# Nanobody mutations at the surface of a Herpetosiphon DUF4878 protein

The target is a DUF4878 domain-containing protein from Herpetosiphon, and the sequence shown may represent one domain of it. The binding site spans a helical face, several strands and the adjoining loops. The binder is a 120-residue nanobody (VHH). All structures and binding effects described here are computed predictions, with no laboratory measurement behind them.

Target sequence: MRFKQLLIGCLLLTLTACGGDDTAPVNQVKAFVAATEERNVDRMIALMVPDMRRDAGWQLRQVMPRIQSIDYQDDQYTLEKIDDGRAYVQVNGILVAQMTDGQTVEYPANQLVELIEQDDGTWLVANSGFEIPNQP

Starting nanobody: DVQLVESGGGLVQAGGSLGLSCAASGTDDISLSVGWYRQAPGKQREMVATSNLFPGASYADSAKGRFTISRDNAKNTVYLQMNSLKPEDTAVYYCNYQFIRSDGSVEDYWGQGTQVTVSS

Here is the predicted structure of the unmutated complex.
Amino acid sequence: MRFKQLLIGCLLLTLTACGGDDTAPVNQVKAFVAATEERNVDRMIALMVPDMRRDAGWQLRQVMPRIQSIDYQDDQYTLEKIDDGRAYVQVNGILVAQMTDGQTVEYPANQLVELIEQDDGTWLVANSGFEIPNQP
Amino acid sequence: DVQLVESGGGLVQAGGSLGLSCAASGTDDISLSVGWYRQAPGKQREMVATSNLFPGASYADSAKGRFTISRDNAKNTVYLQMNSLKPEDTAVYYCNYQFIRSDGSVEDYWGQGTQVTVSS
Repeated sequence: MRFKQLLIGCLLLTLTACGGDDTAPVNQVKAFVAATEERNVDRMIALMVPDMRRDAGWQLRQVMPRIQSIDYQDDQYTLEKIDDGRAYVQVNGILVAQMTDGQTVEYPANQLVELIEQDDGTWLVANSGFEIPNQP
Repeated sequence: DVQLVESGGGLVQAGGSLGLSCAASGTDDISLSVGWYRQAPGKQREMVATSNLFPGASYADSAKGRFTISRDNAKNTVYLQMNSLKPEDTAVYYCNYQFIRSDGSVEDYWGQGTQVTVSS
């Protein structure tokens, strides 16, 4: 548990910046985007809160064979807010996907990503469009 | 065939709230993107909010902080919670589903539209 702090991947140069800094949620969103561009479902769901992984994993595994490539172009990341263990990261840019039928689909990547801080201090994606409103 | 059923529109006072929903049926295909668009009289249809299978949700600047898109995959339904409504939010709101088919093709479907009117 305590010794995993040394696995942050920060050498001596950046270790002082890793613990508790405001860049950690942004770095997690960048990792999620990278996993998405690799079309690596296992890495994508590992970056999500556990409650989301089964449903997201099932859908992503159904969809990814139909997508030839995914690329985020001109992507920029802004930490908008951290409040009570929740972070909100704005991603701007263009998501470009090539479908296996030869189509190219483009989406404006004006995306607000919500993350929840875990007990070990890591941040996981909590909102990728999987939410049920109006639950009693 | 794919059918989209929109609901939740109506008349509301400025500062009020309104929830829209759009349920999709008639397909087993996975939605790549779902979203809400609106068109006011004399204006072009504009994106309000979209949600796709990749990171997060996208919002128009006019909707940020007031509107929330969400989806229930088990019900194949997308929602738009609209808070702090303003008269300039008055428009016909359309849901859009973009499905990816087994052959990798992408098809767009649009709802019939639901009127939202915000009185001052």

Residues are numbered sequentially along each chain, without an antibody numbering scheme. Each trial mutates the template, the best design so far, and is compared with it.

## CDR2 and CDR3 across the helices and strands

Trial 1 combines Ser51→Asn in CDR2 with Ile100→Trp in CDR3. Ser51 only grazes target Ser128 and Gly129, while Ile100 rests against target Val63 and Arg66 and hydrogen-bonds to Arg66 through its backbone. The variant is predicted to bind more weakly and is set aside. Asn51 finds no stable partner. Trp100 keeps the old contacts, reaches target Ile67 and Met99, and hydrogen-bonds to target Tyr107. The pose shifts, however, and binder Leu32, Ser33 and Pro55 lose their packing. The bulky indole may displace the nanobody, although Asn51 could also contribute.

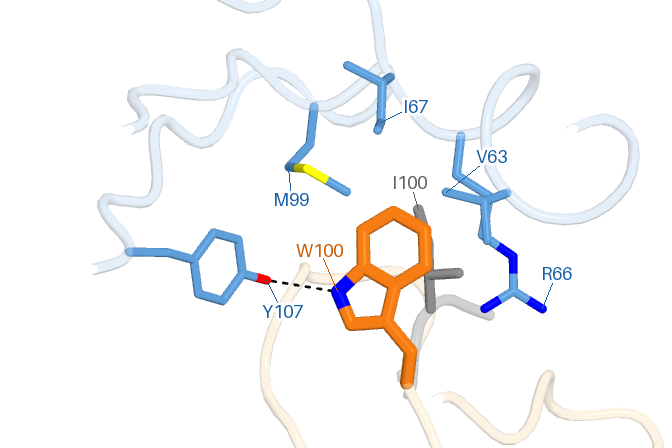
Ile100→Trp beside target Val63, Arg66, Ile67, Met99 and Tyr107, with the old side chain gray, the new one orange and target residues blue. Throughout, dashed lines are the polar contacts of just the one model drawn; some don't hold up in repeat predictions, and the text doesn't count them.

Trial 2 makes Asp103→Arg in CDR3, where the aspartate lies at the fringe of target Thr100 and Asp101. Predicted binding is essentially unchanged, and the template stays. Arginine is just as peripheral, which probably explains why reversing the charge near an acidic residue achieves so little.

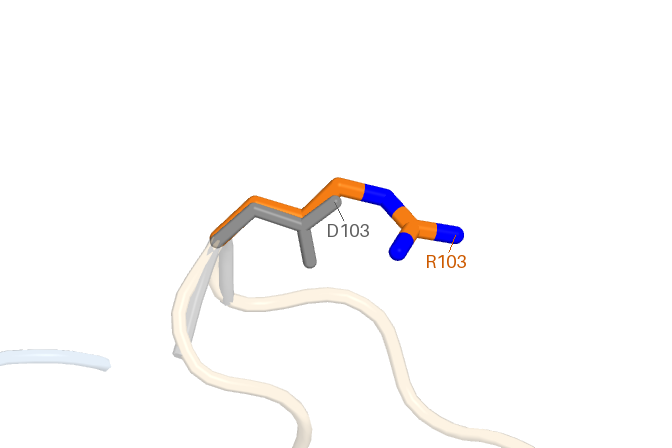
Asp103→Arg, with no target residue close enough to be drawn.

Trial 3 introduces Pro55→Leu in CDR2, replacing a proline that packs against target Phe32. This design is predicted to bind more tightly and becomes the template. Leu55 retains Phe32 and adds target Tyr72 and Gln111. Binder Phe54 gains target Leu60 and binder Ser70 gains target Ile132, while the nanobody loses some packing on target Tyr107 and Gly129. The longer hydrophobic side chain likely fills this partly aromatic surface better than the proline ring.

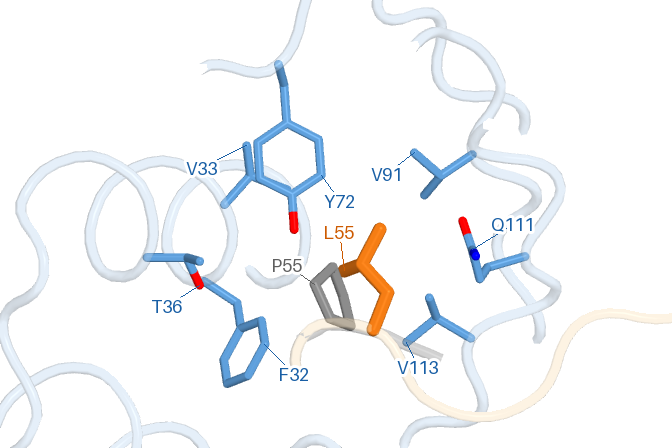
Pro55→Leu among target Phe32, Val33, Thr36, Tyr72, Val91, Gln111 and Val113.

Trial 4 tests Arg101→Gly in CDR3. The arginine engages target Arg66 through a backbone hydrogen bond. The prediction shows no appreciable change in binding, so Arg101 is kept. Glycine makes the same bond, suggesting that the main chain does the work at this position.

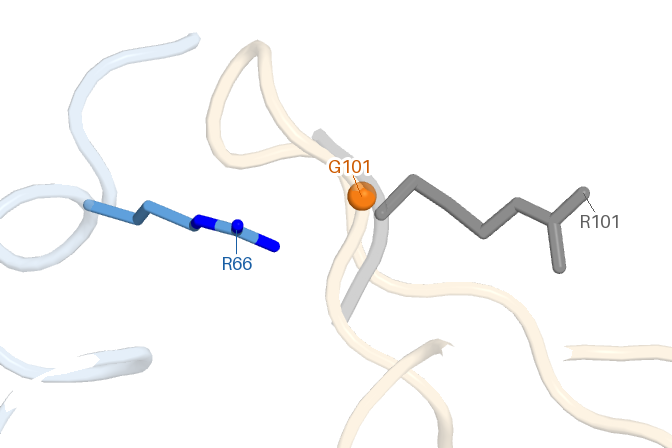
Arg101→Gly next to target Arg66.

Trial 5 makes Gln98→Phe in CDR3, where the glutamine both packs against and hydrogen-bonds to target Tyr107. The mutant is predicted to bind much more weakly and is dropped. Phe98 touches target Val105 instead, and binder Ile30 loses target Gln59 and Val63. A phenyl ring cannot replace the amide's hydrogen bond, and its bulk may also disturb the seating of CDR1.

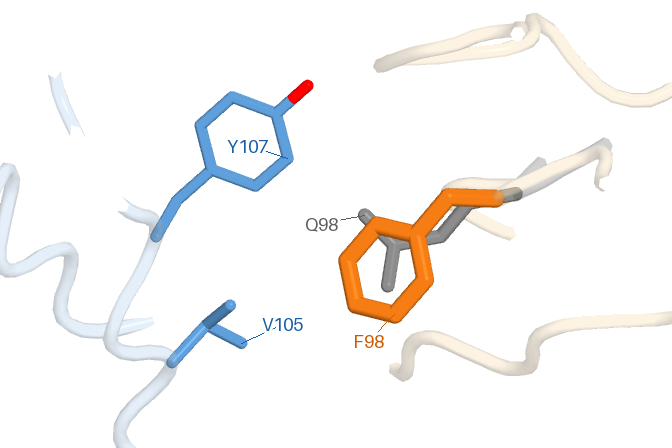
Ala57→Thr is not used here; the close-up shows Gln98→Phe with target Val105 and Tyr107.

Trial 6 introduces Ala57→Thr in CDR2. In the template, the alanine makes only marginal contact with target Gln111 and Leu112. Tighter binding is predicted, and Thr57 joins Leu55 in the template. The threonine has no steady target contact, and binder Ser58 loses its packing on Gln111, so the contacts do not explain the gain.

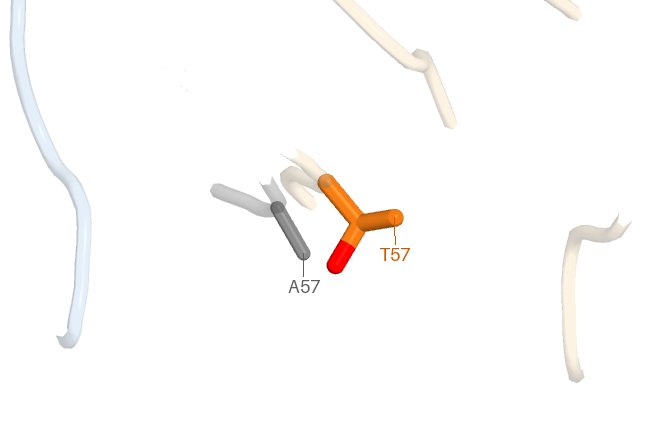
Ala57→Thr, with no target residue near enough to be shown.

Trial 7 pairs Leu53→Met in CDR2 with Asp103→Arg. Leu53 lies on target Gln59, Leu60 and Val63, and Asp103 remains at the edge of target Thr100 and Asp101. The pair is predicted to bind about as well as the template, and neither mutation is retained. Met53 keeps Val63 and exchanges its other partners for target Phe130, while Arg103 stays peripheral. Binder Gly104 gains a backbone hydrogen bond to target Asp101, and binder Phe54 loses Leu60. These exchanges may roughly cancel.

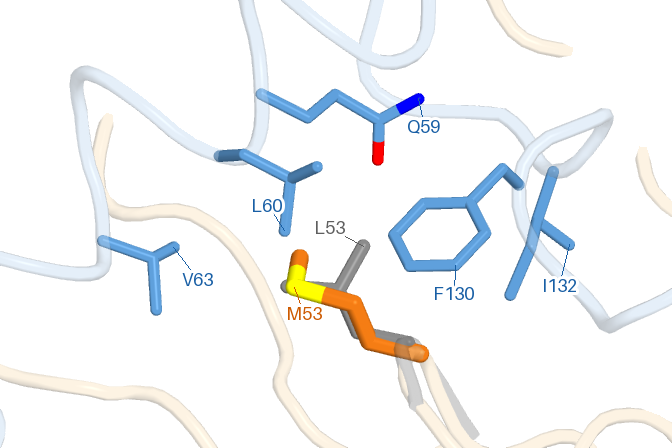
Leu53→Met near target Gln59, Leu60, Val63, Phe130 and Ile132.

## CDR1 and the margins of the site

Trial 8 combines Asn52→Met in CDR2 with Gly104→Leu in CDR3. Asn52 brushes target Tyr107, and Gly104 sits lightly against target Arg66, Met99, Thr100 and Asp101. The variant is predicted to bind far more weakly and is discarded. No reliable pose emerges, so new contacts cannot be assigned. Asparagine and glycine often support tight turns, and either replacement might distort its loop.

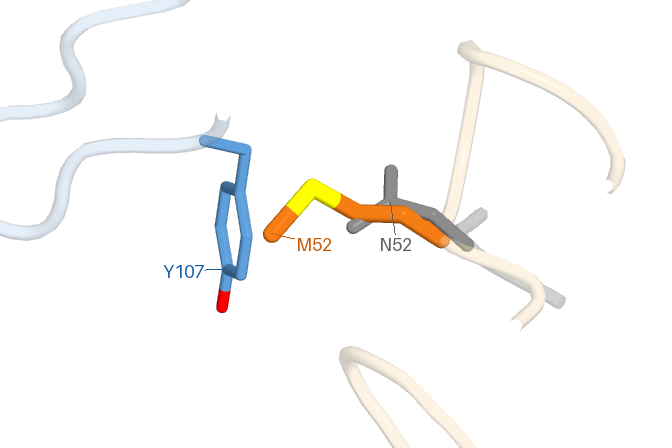
Asn52→Met near target Tyr107, with the variant laid onto the earlier design's pose.

Trial 9 changes CDR1 with Ile30→Pro and Leu32→Arg. Ile30 packs against target Trp58, Gln62 and Val63, and Leu32 against target Tyr107. Predicted binding is much weaker, and the template stands. The complex has no dependable modelled arrangement. Proline restricts the backbone and arginine puts a charge at a hydrophobic contact, so either could be responsible.

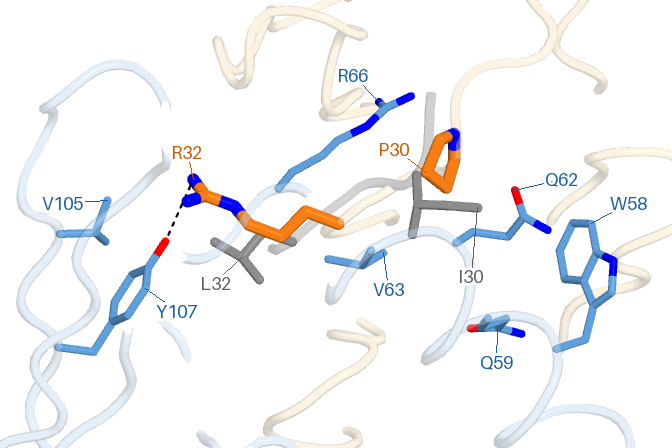
Ile30→Pro and Leu32→Arg with target Trp58, Gln59, Gln62, Val63, Arg66, Val105 and Tyr107.

Trial 10 makes Gly104→Ser and Val106→Ile in CDR3. The glycine skirts target Arg66 and the stretch from Met99 to Asp101, while the valine packs on target Met99 and Val105. The combination is predicted to bind more weakly and is not adopted. Ile106 keeps the valine's partners, and Ser104 packs against Arg66 and hydrogen-bonds to target Thr100. Yet Arg66 loses both its salt bridge with binder Asp29 and its hydrogen bond with the binder Ile100 backbone. Serine may draw Arg66 out of a better arrangement, though the two mutations are not separated.

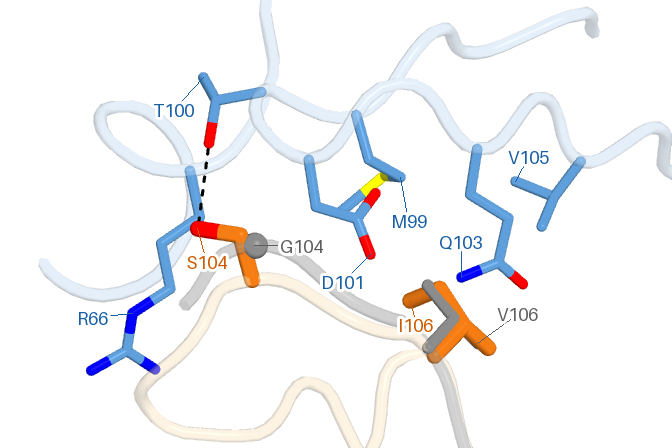
Gly104→Ser and Val106→Ile beside target Arg66, Met99, Thr100, Asp101, Gln103 and Val105.

Trial 11 tests Ser105→Lys in CDR3, where the serine rests against target Asp101. Binding is predicted to stay about level, and serine is kept. Lys105 only skims target Asp101 and Gln103, forming no salt bridge. Binder Ile100 loses target Met99, and binder Arg101 loses its bond to target Arg66. The lysine probably remains too exposed for its charge to help.

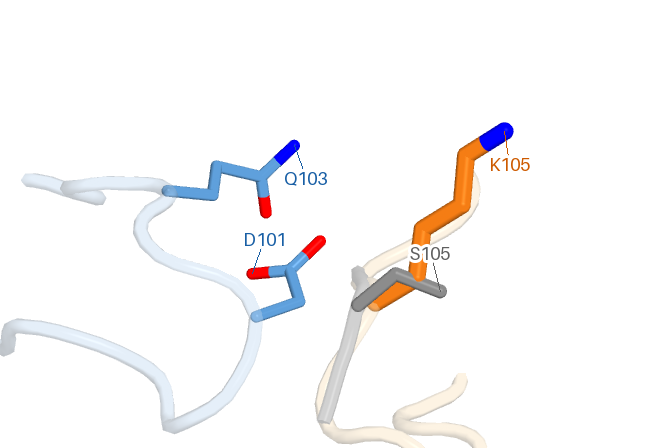
Ser105→Lys near target Asp101 and Gln103.

Trial 12 introduces Asp29→Leu in CDR1, replacing the aspartate that forms a salt bridge with target Arg66. This mutant is predicted to bind more weakly, so Asp29 stays. Leu29 has no lasting target contact. Binder Asp28 takes over the salt bridge and binder Ile30 gains Arg66, but Ile30 loses target Trp58, and CDR3 loses contacts with target Val63 and Arg66. The substitute bridge seems to come at the cost of a less favorable loop arrangement.

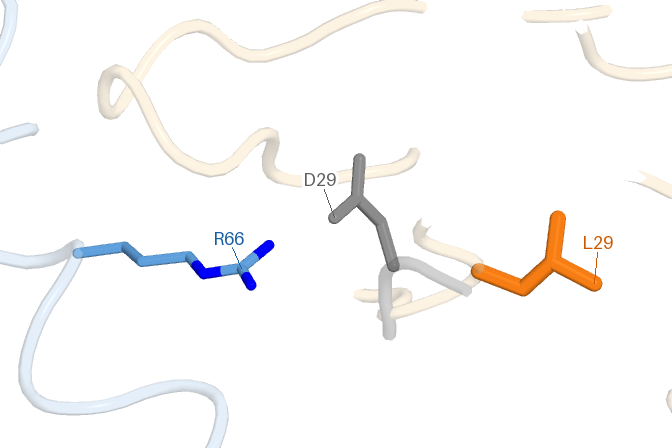
Asp29→Leu beside target Arg66.

## Around target Tyr107 and the Trp58–Arg66 helix

Trial 13 makes Asn52→Val alone, at the CDR2 position that lightly touches target Tyr107. Much weaker binding is predicted, and the asparagine remains. No trustworthy pose is obtained. Since Asn52 makes so little contact, it may instead shape CDR2 through a backbone geometry or internal hydrogen bonds that hydrophobic replacements cannot support. This would also fit trial 8.

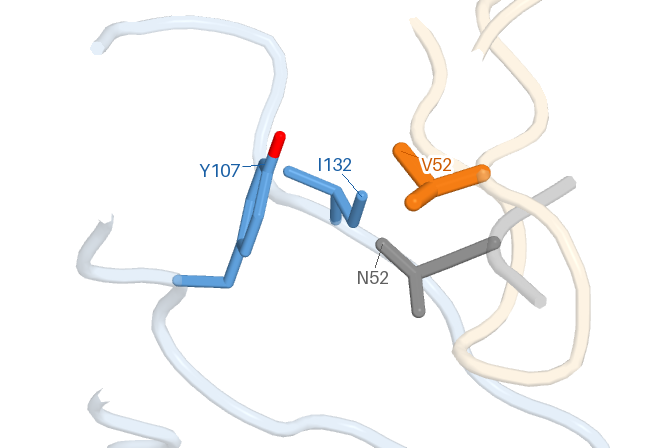
Asn52→Val with target Tyr107 and Ile132.

Trial 14 pairs Ile30→Trp with Gly104→Leu. Ile30 sits on target Trp58, Gln62 and Val63, and Gly104 borders target Arg66, Met99, Thr100 and Asp101. The design is predicted to bind far more weakly and is not carried forward. Its placement on the target is too uncertain to interpret. Tryptophan may crowd the helix, or leucine may disrupt the CDR3 turn. Every variant lacking Gly104 fares worse, but each also carries another mutation.

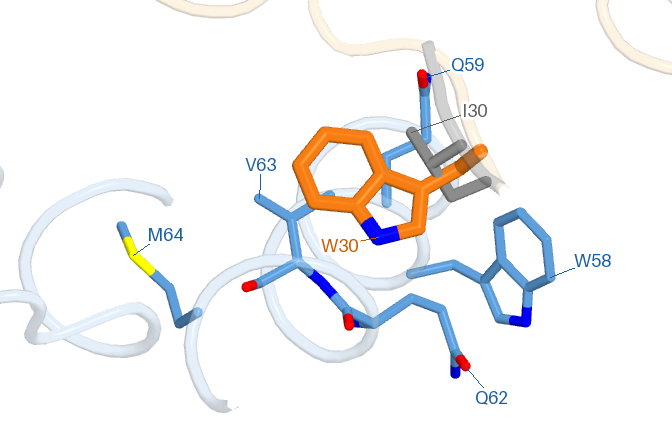
Ile30→Trp near target Trp58, Gln59, Gln62, Val63 and Met64, with the variant laid onto the earlier design's pose.

Trial 15 combines Ile100→Val with Asp103→Asn in CDR3. Ile100 packs against target Val63, Arg66, Ile67 and Met99 and makes a backbone hydrogen bond to Arg66, while Asp103 barely reaches target Thr100 and Asp101. The variant is predicted to bind more tightly and becomes the template. Val100 keeps every contact except Ile67, and Asn103 remains peripheral. Backbone hydrogen bonds form between binder Gly56 and target Ser128 and between binder Gly104 and target Asp101, while binder Leu53 loses target Leu60. A smaller side chain and one less negative charge may let the loops settle closer, but neither mutation can be credited alone.

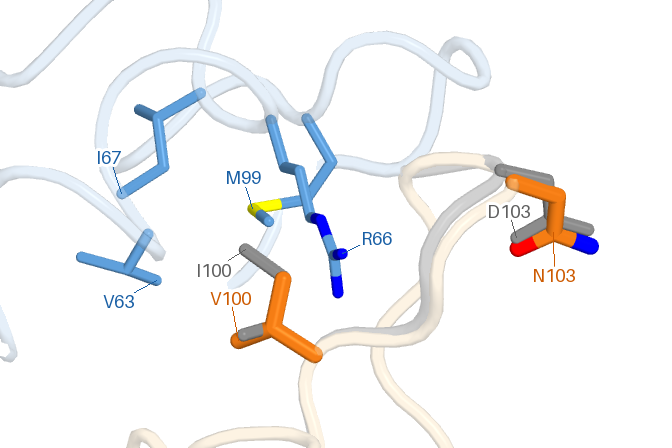
Ile100→Val and Asp103→Asn, with target Val63, Arg66, Ile67 and Met99.

## The complete interface

The best design carries Pro55→Leu, Ala57→Thr, Ile100→Val and Asp103→Asn. It is predicted to bind much more tightly than the starting nanobody, and its interface is modelled with confidence.

Final nanobody: DVQLVESGGGLVQAGGSLGLSCAASGTDDISLSVGWYRQAPGKQREMVATSNLFLGTSYADSAKGRFTISRDNAKNTVYLQMNSLKPEDTAVYYCNYQFVRSNGSVEDYWGQGTQVTVSS

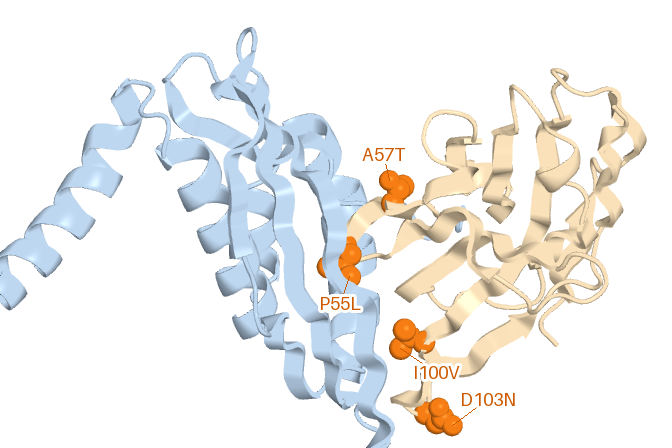
The final complex, with the target pale blue, the binder pale orange and side chains that differ from the start as orange spheres.

The predictions favor a hydrophobic core supplied by CDR2. Binder Leu53 meets target Gln59, Val63 and Phe130, and binder Phe54 lies among target Thr36, Leu60, Met64, Ile67, Ile70 and Leu95. Leucine is preferred to proline at position 55, where it finally contacts target Tyr72, Leu95, Tyr107, Ala109 and Gln111. Threonine is favored at 57 for unclear reasons. Moderately sized aliphatic residues suit binder positions 30 and 100 on the helix, and 32 and 106 on the neighboring strands.

Polar contacts border this core. The models favor binder Gln98 for target Tyr107, and binder Asp29 together with the CDR3 backbone for target Arg66. Framework Asn73 and Asn76, which are not varied, extend the interface to target Ile132 and Asn134. Binder positions 101, 103 and 105 tolerate substitution, but added positive charge at 103 or 105 brings no predicted benefit.

The clearest changes to avoid are hydrophobic replacements of binder Asp29, Asn52 and Gln98. On the less direct evidence of paired mutations, the predictions also favor keeping binder Ile30, Leu32 and Gly104, and keeping bulky aromatic rings out of positions 30 and 100.